# Side-chain replacements in a nanobody designed against an Enterocloster HPr domain-containing protein

The surface covered by the modelled nanobody was a largely helical face of the target, an HPr domain-containing protein from Enterocloster, together with an adjoining stretch of loop.

Target sequence: MRTRRNAMQYLEIYFKNMEEMVDFVRRANTVEADVDLQFGHILVDAKSIQGVLAMGCGCHAKAVVHSQDPEDLERLKAKA

Starting nanobody sequence: QVQLQESGGGSVQAGGSLTLSCAASGYTDSIVLVGWFRQAPGKENEGVAAIFTSDDSTTYADSVKGRFTISRDNAKDTVYLRMNSLKPEDTAIYYCASVVRLGRGRIGPFYWGQGTQVTVSS

Predicted starting complex, target first:
């Protein structure tokens, strides 16, 4: 089994309000690879609007992108 | 396409209560979240409360927890915001907004109502 198939890209994010969180979930849903959001030691599916909003705004998170494609990371940075 | 119509805004004394309504029409089966947002003069738009259509779970801004309650009437495609213990700082234009699922797991943009004014005087 090769660990490189699970290589990750990371993006640091601050969610100021609910609209930014919803907008991020929208962008995450345009990415074929799995995307997670890490809030401290809690990991939620970045494609789940309910899961992400349950964490609350006004917080820092780290997106974990399960691919090596740089375009996947860029899609998460752009506003929809 | 989803259309949203707010109602129930008005003027009230501090400590009073108001209930806002948001009636949705159009492709309402696609709505996954309905939220209330507010904008006071000179301030940024602020999310207030949201309700998820899958299980009616809710989330609130810290500034309104314990005072505001969001709820939904499944039969009428209507979402309510009951606002109790109102303060002058709650004065704002309140907007209803919805998020829709577009298919293939995609989430659409917010669809916004036109807003309803809430004024709380001391």
């Amino acid at each position: 089994m090769r660990t490189r198939r699970n290589a990750m890209q990371y993006l640091e994010i601050y969610f100021k309000n609910m609209e930014e969180m919803v907008d991020f979930v929208r962008r995450a849903n345009t990415v074929e690879a799995d995307v997670d959001l890490q809030f401290g030691h809690i990991l939620v599916d970045a494609k789940s609007i309910q899961g992400v909003l349950a964490m609350g705004c006004g917080c820092h998170a780290k997106a974990v992108v399960h691919s090596q494609d740089p375009e996947d990371l860029e899609r998460l940075k752009a506003k929809a | 396409q989803v259309q949203l119509q707010e109602s129930g805004g008005g003027s009230v004394q501090a400590g009073g209560s108001l209930t806002l309504s948001c009636a949705a029409s159009g492709y309402t089966d696609s709505i996954v979240l309905v939220g209330w947002f507010r904008q006071a003069p000179g301030k940024e738009n602020e999310g207030v409360a949201a309700i998820f259509t899958s299980d009616d779970s809710t989330t609130y801004a810290d500034s309104v927890k314990g005072r505001f309650t969001i709820s939904r009437d499944n039969a009428k495609d209507t979402v309510y915001l009951r606002m109790n213990s109102l303060k002058p700082e709650d004065t704002a234009i309140y907007y209803c907004a919805s998020v829709v699922r577009l298919g293939r797991g995609r989430i659409g943009p917010f669809y916004w109502g036109q807003g309803t004014q809430v004024t709380v005087s001391s």

This surface comprised target loop residues K16 and N17 and helical residues M18, E19, V22, V25, R26, N29, T30, I49, Q50, L53 and A54. Both chains were numbered sequentially, without an antibody numbering scheme. All structures and the effects of all replacements were predicted by computation rather than measured.

Each mutant was made from, and compared with, the best design so far, termed the parent sequence. Replacements always refer to the binder. The starting nanobody could not be placed reliably on the target.

## 1. S54→Q/F110→Y

S54 in CDR2 and F110 in CDR3, neither with an assignable contact, were replaced by larger residues with polar tips. The predicted interface was worse than that of the parent sequence. The mutant also lacked a reliable placement, leaving no contacts to explain the difference.

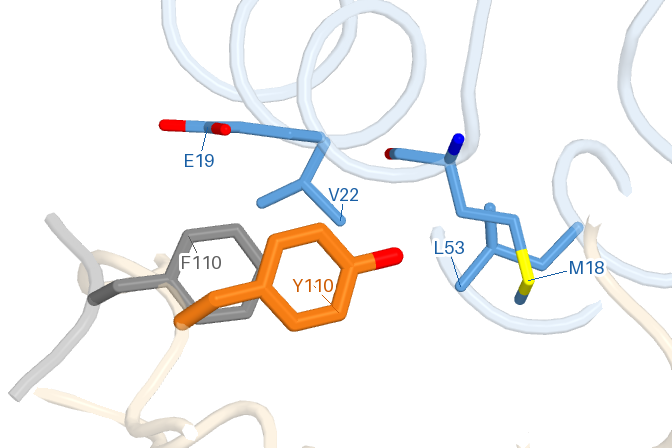
F110→Y beside target M18, E19, V22 and L53, with the old side chain gray, the new one orange and target residues blue. Each close-up shows one of several predicted models, with close polar atoms joined by dashes; the discussion ignores those that don't recur across predictions.

## 2. G105→A/P109→Q

Both replacements fell in CDR3, whose contacts were still undefined. They were predicted to compromise affinity. Glycine permits unusual backbone angles and proline restricts them, so the loop's shape may have changed, but no dependable complex emerged.

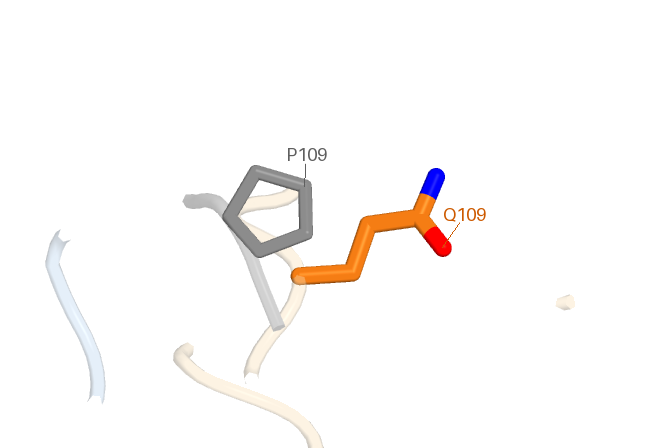
P109→Q, with the old binder laid onto the new pose and no target residue near enough to draw.

## 3. G105→L/I107→V

This mutant added a side chain at G105 and shortened I107, two CDR3 residues without established partners. It showed reduced predicted binding. Its position on the target remained uncertain, and the cause could not be traced.

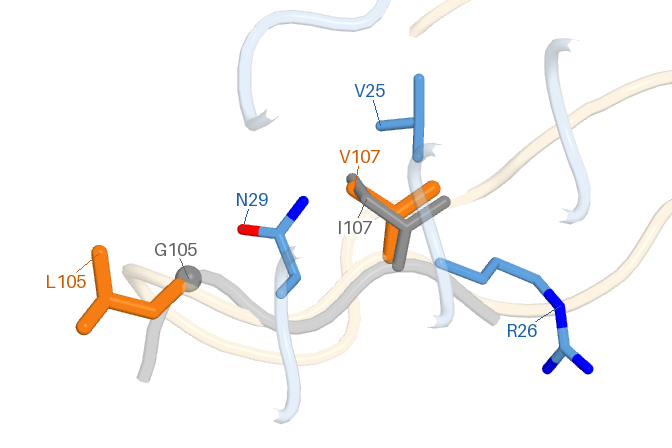
I107→V and G105→L with target V25, R26 and N29.

## 4. V32→F/L33→E

Two aliphatic CDR1 residues with no defined contacts gave way to an aromatic ring and a negative charge. The modelled interface was poorer than that of the parent sequence. Again no credible binding mode appeared, so the loss had no structural explanation.

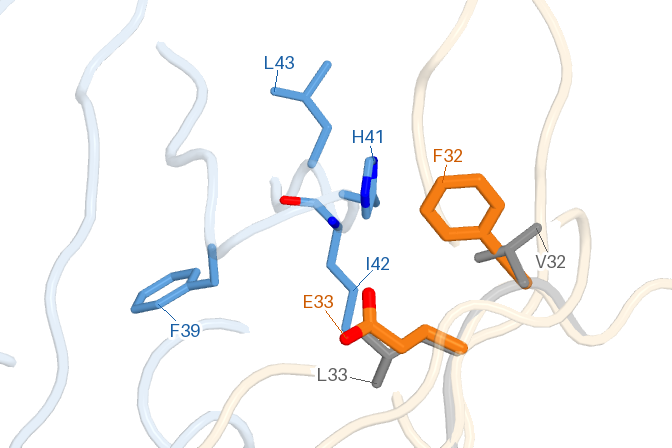
L33→E and V32→F with target F39, H41, I42 and L43, the old binder laid onto the new pose.

## 5. L33→M/F110→L

L33 in CDR1 and F110 in CDR3, both still without known partners, were exchanged for other nonpolar residues. The pair was predicted to boost affinity greatly, and the mutant became the parent sequence.

The nanobody now adopted a well-defined pose, with M33 against target I49 and L110 against target E19 and V22. Flexible methionine may have adapted to the isoleucine, and leucine may have fitted the helix better than a rigid ring. Neither replacement could be credited alone.

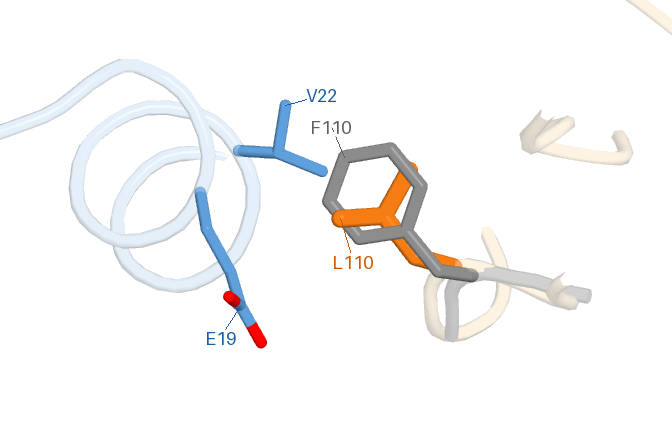
F110→L with target E19 and V22.

## 6. V99→L/P109→L

In CDR3, V99 grazed target V22, and P109 lay against target R26. The double mutant showed sharply reduced predicted binding and lost the defined pose. A longer side chain at 99 may have crowded the interface, or removing proline may have loosened the loop.

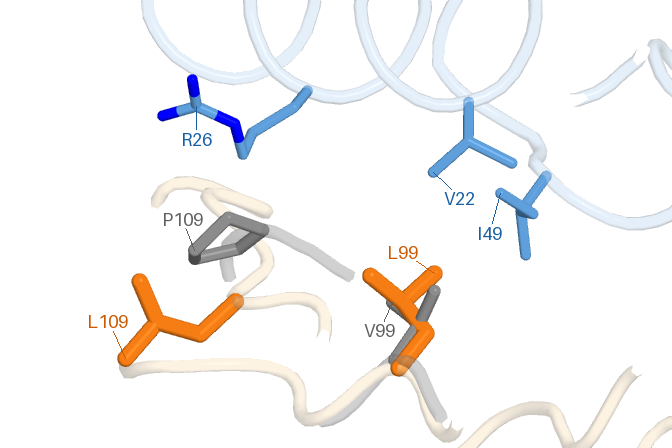
V99→L and P109→L with target V22, R26 and I49, the mutant laid onto the earlier design's pose.

## 7. D55→Y/I107→L

D55 in CDR2 formed a hydrogen bond with target Q50, while I107 in CDR3 rested on target V25 and R26. With both replaced, the predicted interface was far worse, and the nanobody could no longer be placed reliably. Either tyrosine's bulk or leucine's different branching could have disturbed the fit.

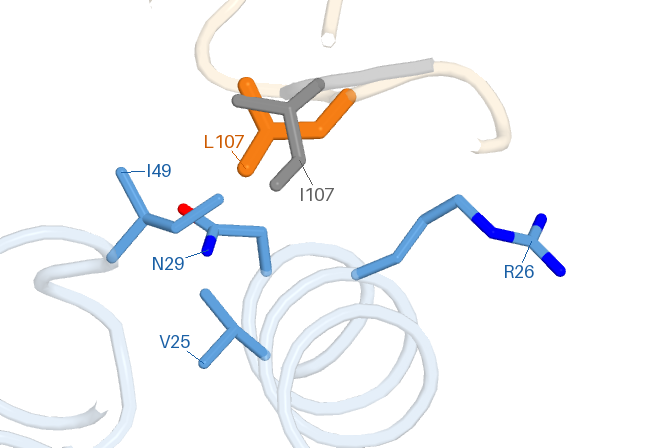
I107→L with target V25, R26, N29 and I49.

## 8. T59→V

T59 in CDR2 made only light contact with target L53 and A54. Its replacement was predicted to raise affinity and was carried forward.

V59 kept those contacts and also brushed target M18, while binder W112 lost its packing against target E19. Valine resembles threonine in shape but has a methyl in place of the hydroxyl. The gain therefore probably reflected a better chemical match to these nonpolar neighbours.

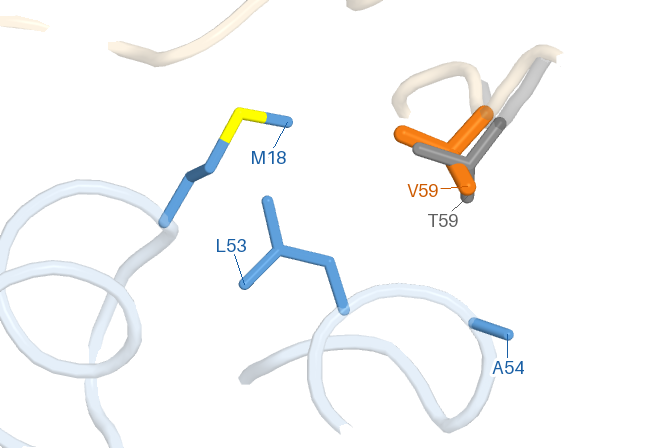
T59→V with target M18, L53 and A54.

## 9. M33→K

M33 in CDR1, which lay against target I49, was replaced by a similarly flexible but charged residue. The mutant showed much weaker predicted binding and no dependable pose. Burying a charge beside isoleucine was probably costly, a reading also compatible with mutant 4, which carried glutamate here.

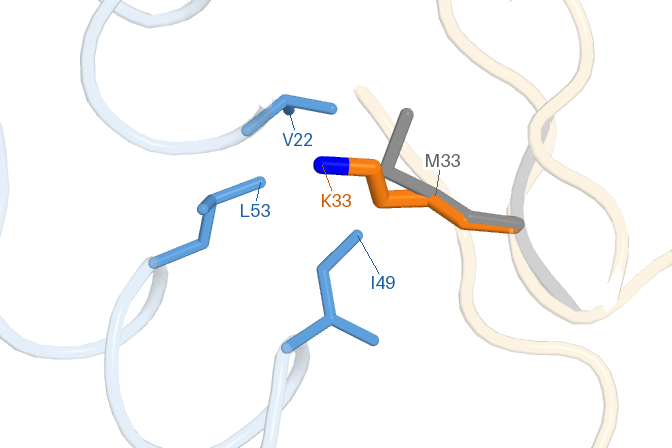
M33→K with target V22, I49 and L53, the mutant laid onto the earlier design's pose.

## 10. F52→M/S54→A

In CDR2, F52 covered target I49, Q50 and L53, and S54 was hydrogen-bonded to Q50. The mutant's modelled interface was far poorer than that of the parent sequence.

The pose survived, but M52 reached only target Q50 and L53, and A54 of the binder made just a glancing contact with Q50. Binder S57 also lost its hydrogen bond to Q50, although V59 settled more closely on L53. Reduced coverage of I49 and the missing hydrogen bonds could each have contributed.

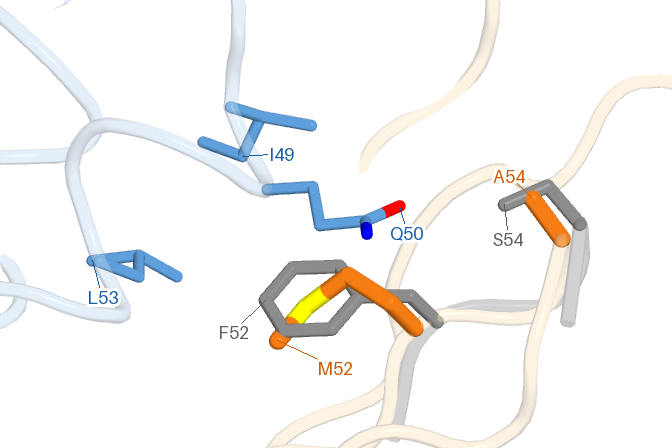
F52→M and S54→A with target I49, Q50 and L53.

## 11. R106→Y/L110→V

In CDR3, R106 formed a hydrogen bond with the backbone of target N29 and leaned on T30, while L110 contacted target E19 and V22. The replacements were predicted to compromise affinity severely, and no reliable complex remained. Valine may have been too short to reach the helix, or tyrosine a poor substitute for flexible arginine.

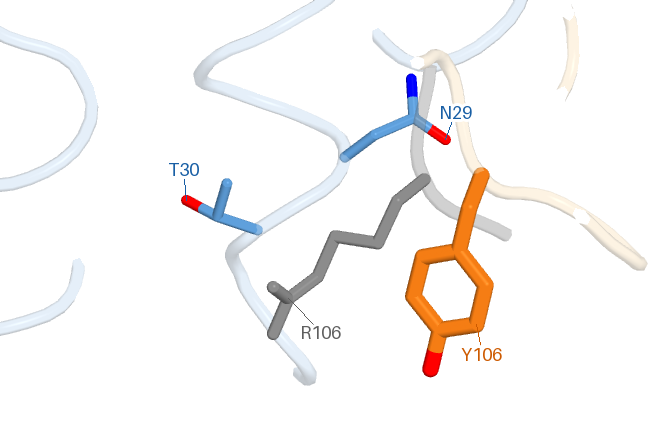
R106→Y with target N29 and T30.

## 12. G108→V/P109→T

These CDR3 neighbours both met target R26, G108 lightly and P109 more fully. The mutant showed greatly reduced predicted binding, and its placement became uncertain. Two β-branched residues may have been incompatible with the backbone shape adopted by the glycine–proline pair.

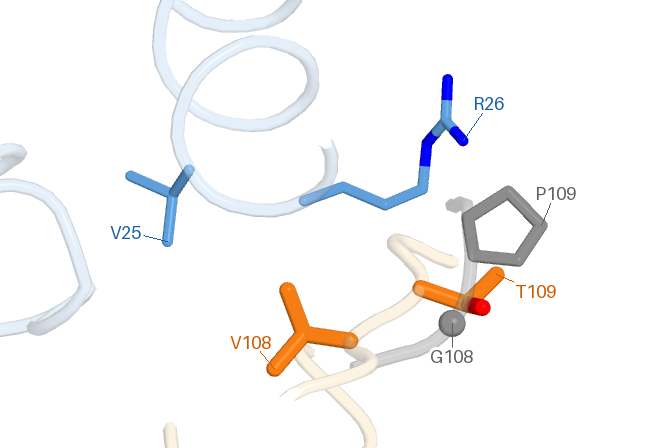
G108→V and P109→T with target V25 and R26.

## 13. G108→V

Here G108, which just reached target R26, was replaced while P109 was retained. The predicted interface was far worse, again without a defined pose. Position 108 probably required glycine's small size or backbone freedom. Since this replacement sufficed for a large loss, mutant 12 said little about P109→T.

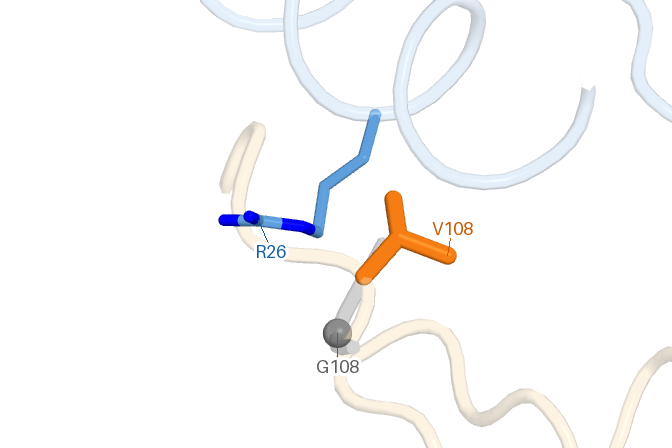
G108→V with target R26, the mutant laid onto the earlier design's pose.

## 14. L110→Y

L110 in CDR3, seated against target E19 and V22, was exchanged for tyrosine. The replacement was predicted to lower affinity steeply and left no trustworthy pose. The site seemed to suit a medium-sized aliphatic residue, as no design with phenylalanine, tyrosine or valine here was placed reliably, although only tyrosine was compared directly with leucine in isolation.

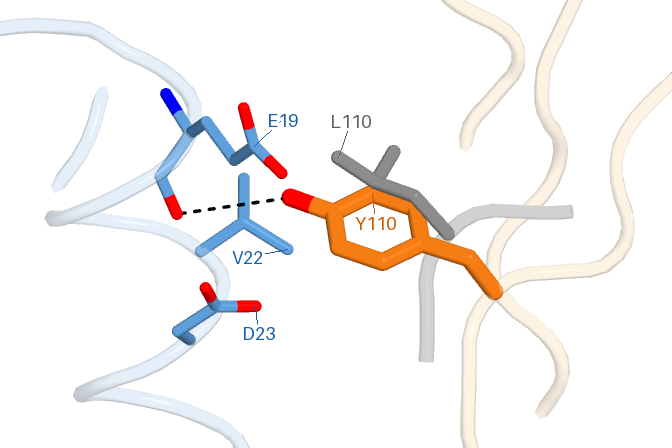
L110→Y with target E19, V22 and D23.

## 15. A50→V/D55→N

In CDR2, A50 lightly contacted target M18, and D55 was hydrogen-bonded to target Q50. The double mutant showed improved predicted binding and became the parent sequence.

Binder V50 packed against target M18, whereas N55 only grazed target Q50. Binder V59 gained closer contact with target L53, and framework residue E44 with target K16. The hydrogen bonds from binder S54 to Q50 and from R106 to the N29 backbone disappeared, suggesting that neither was essential. Fuller nonpolar packing may have outweighed these losses, but removal of the aspartate charge could also have helped.

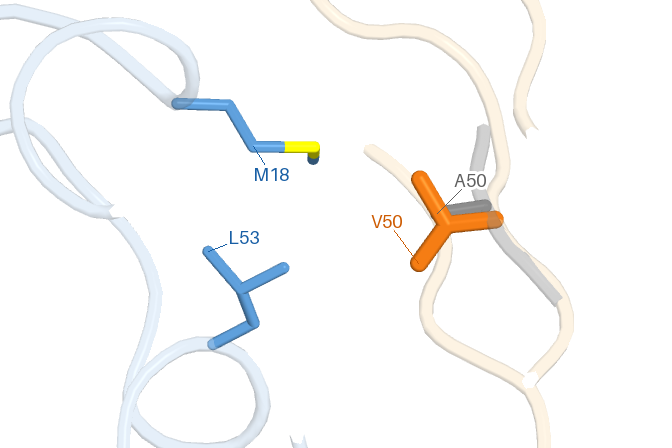
A50→V with target M18 and L53.

## 16. G105→R/P109→G

In CDR3, G105 made marginal contact with target N29, and P109 rested on target R26. The mutant's predicted interface was far worse, with no dependable placement. Arginine may have been hard to accommodate, or glycine may have left the loop too mobile while removing the proline's packing.

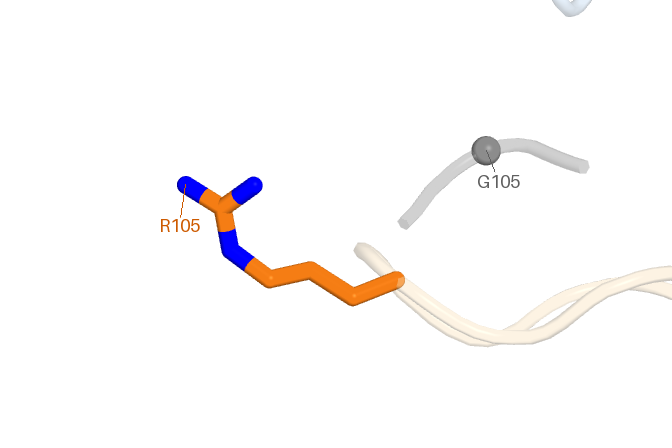
G105→R, with the mutant laid onto the earlier design's pose and no target residue near enough to draw.

## Final design and preferences of the target

The best design was mutant 15, carrying L33→M/A50→V/D55→N/T59→V/F110→L. Its interface was confidently modelled and predicted to be far better than that of the starting nanobody.

Final nanobody sequence: QVQLQESGGGSVQAGGSLTLSCAASGYTDSIVMVGWFRQAPGKENEGVAVIFTSNDSTVYADSVKGRFTISRDNAKDTVYLRMNSLKPEDTAIYYCASVVRLGRGRIGPLYWGQGTQVTVSS

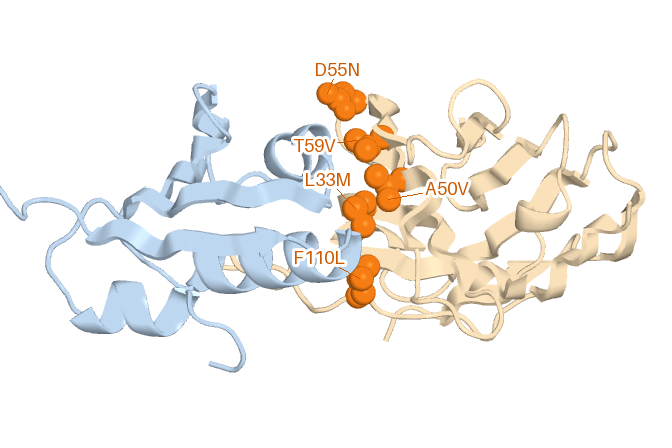
The whole final complex, with the target pale blue, the binder pale orange and side chains that differ from the start as orange spheres.

The predictions favored close nonpolar packing on target M18, I49 and L53. Binder M33 and F52 covered I49 and L53, supported by V99 on I49 and V59 on L53, while V50 and framework F37 met M18. An uncharged side chain at binder position 33 and valine rather than threonine at 59 were each supported by a single replacement.

Along the target helix bearing E19 to T30, the predictions favored a CDR3 with leucine at 110 against E19 and V22, and glycine at 108. Binder I107 packed on V25 and R26, P109 on R26, and R106 on T30, although these three were only ever replaced alongside other residues. The remaining polar links were a hydrogen bond from binder S57 to target Q50 and a salt bridge from binder E44 to target K16.

The clearest features to avoid were lysine at binder position 33, valine at 108 and tyrosine at 110. More tentatively, the predictions favored leaving F52 and the glycine- and proline-containing stretch of CDR3 intact, and filling out nonpolar contacts with small changes in side-chain shape.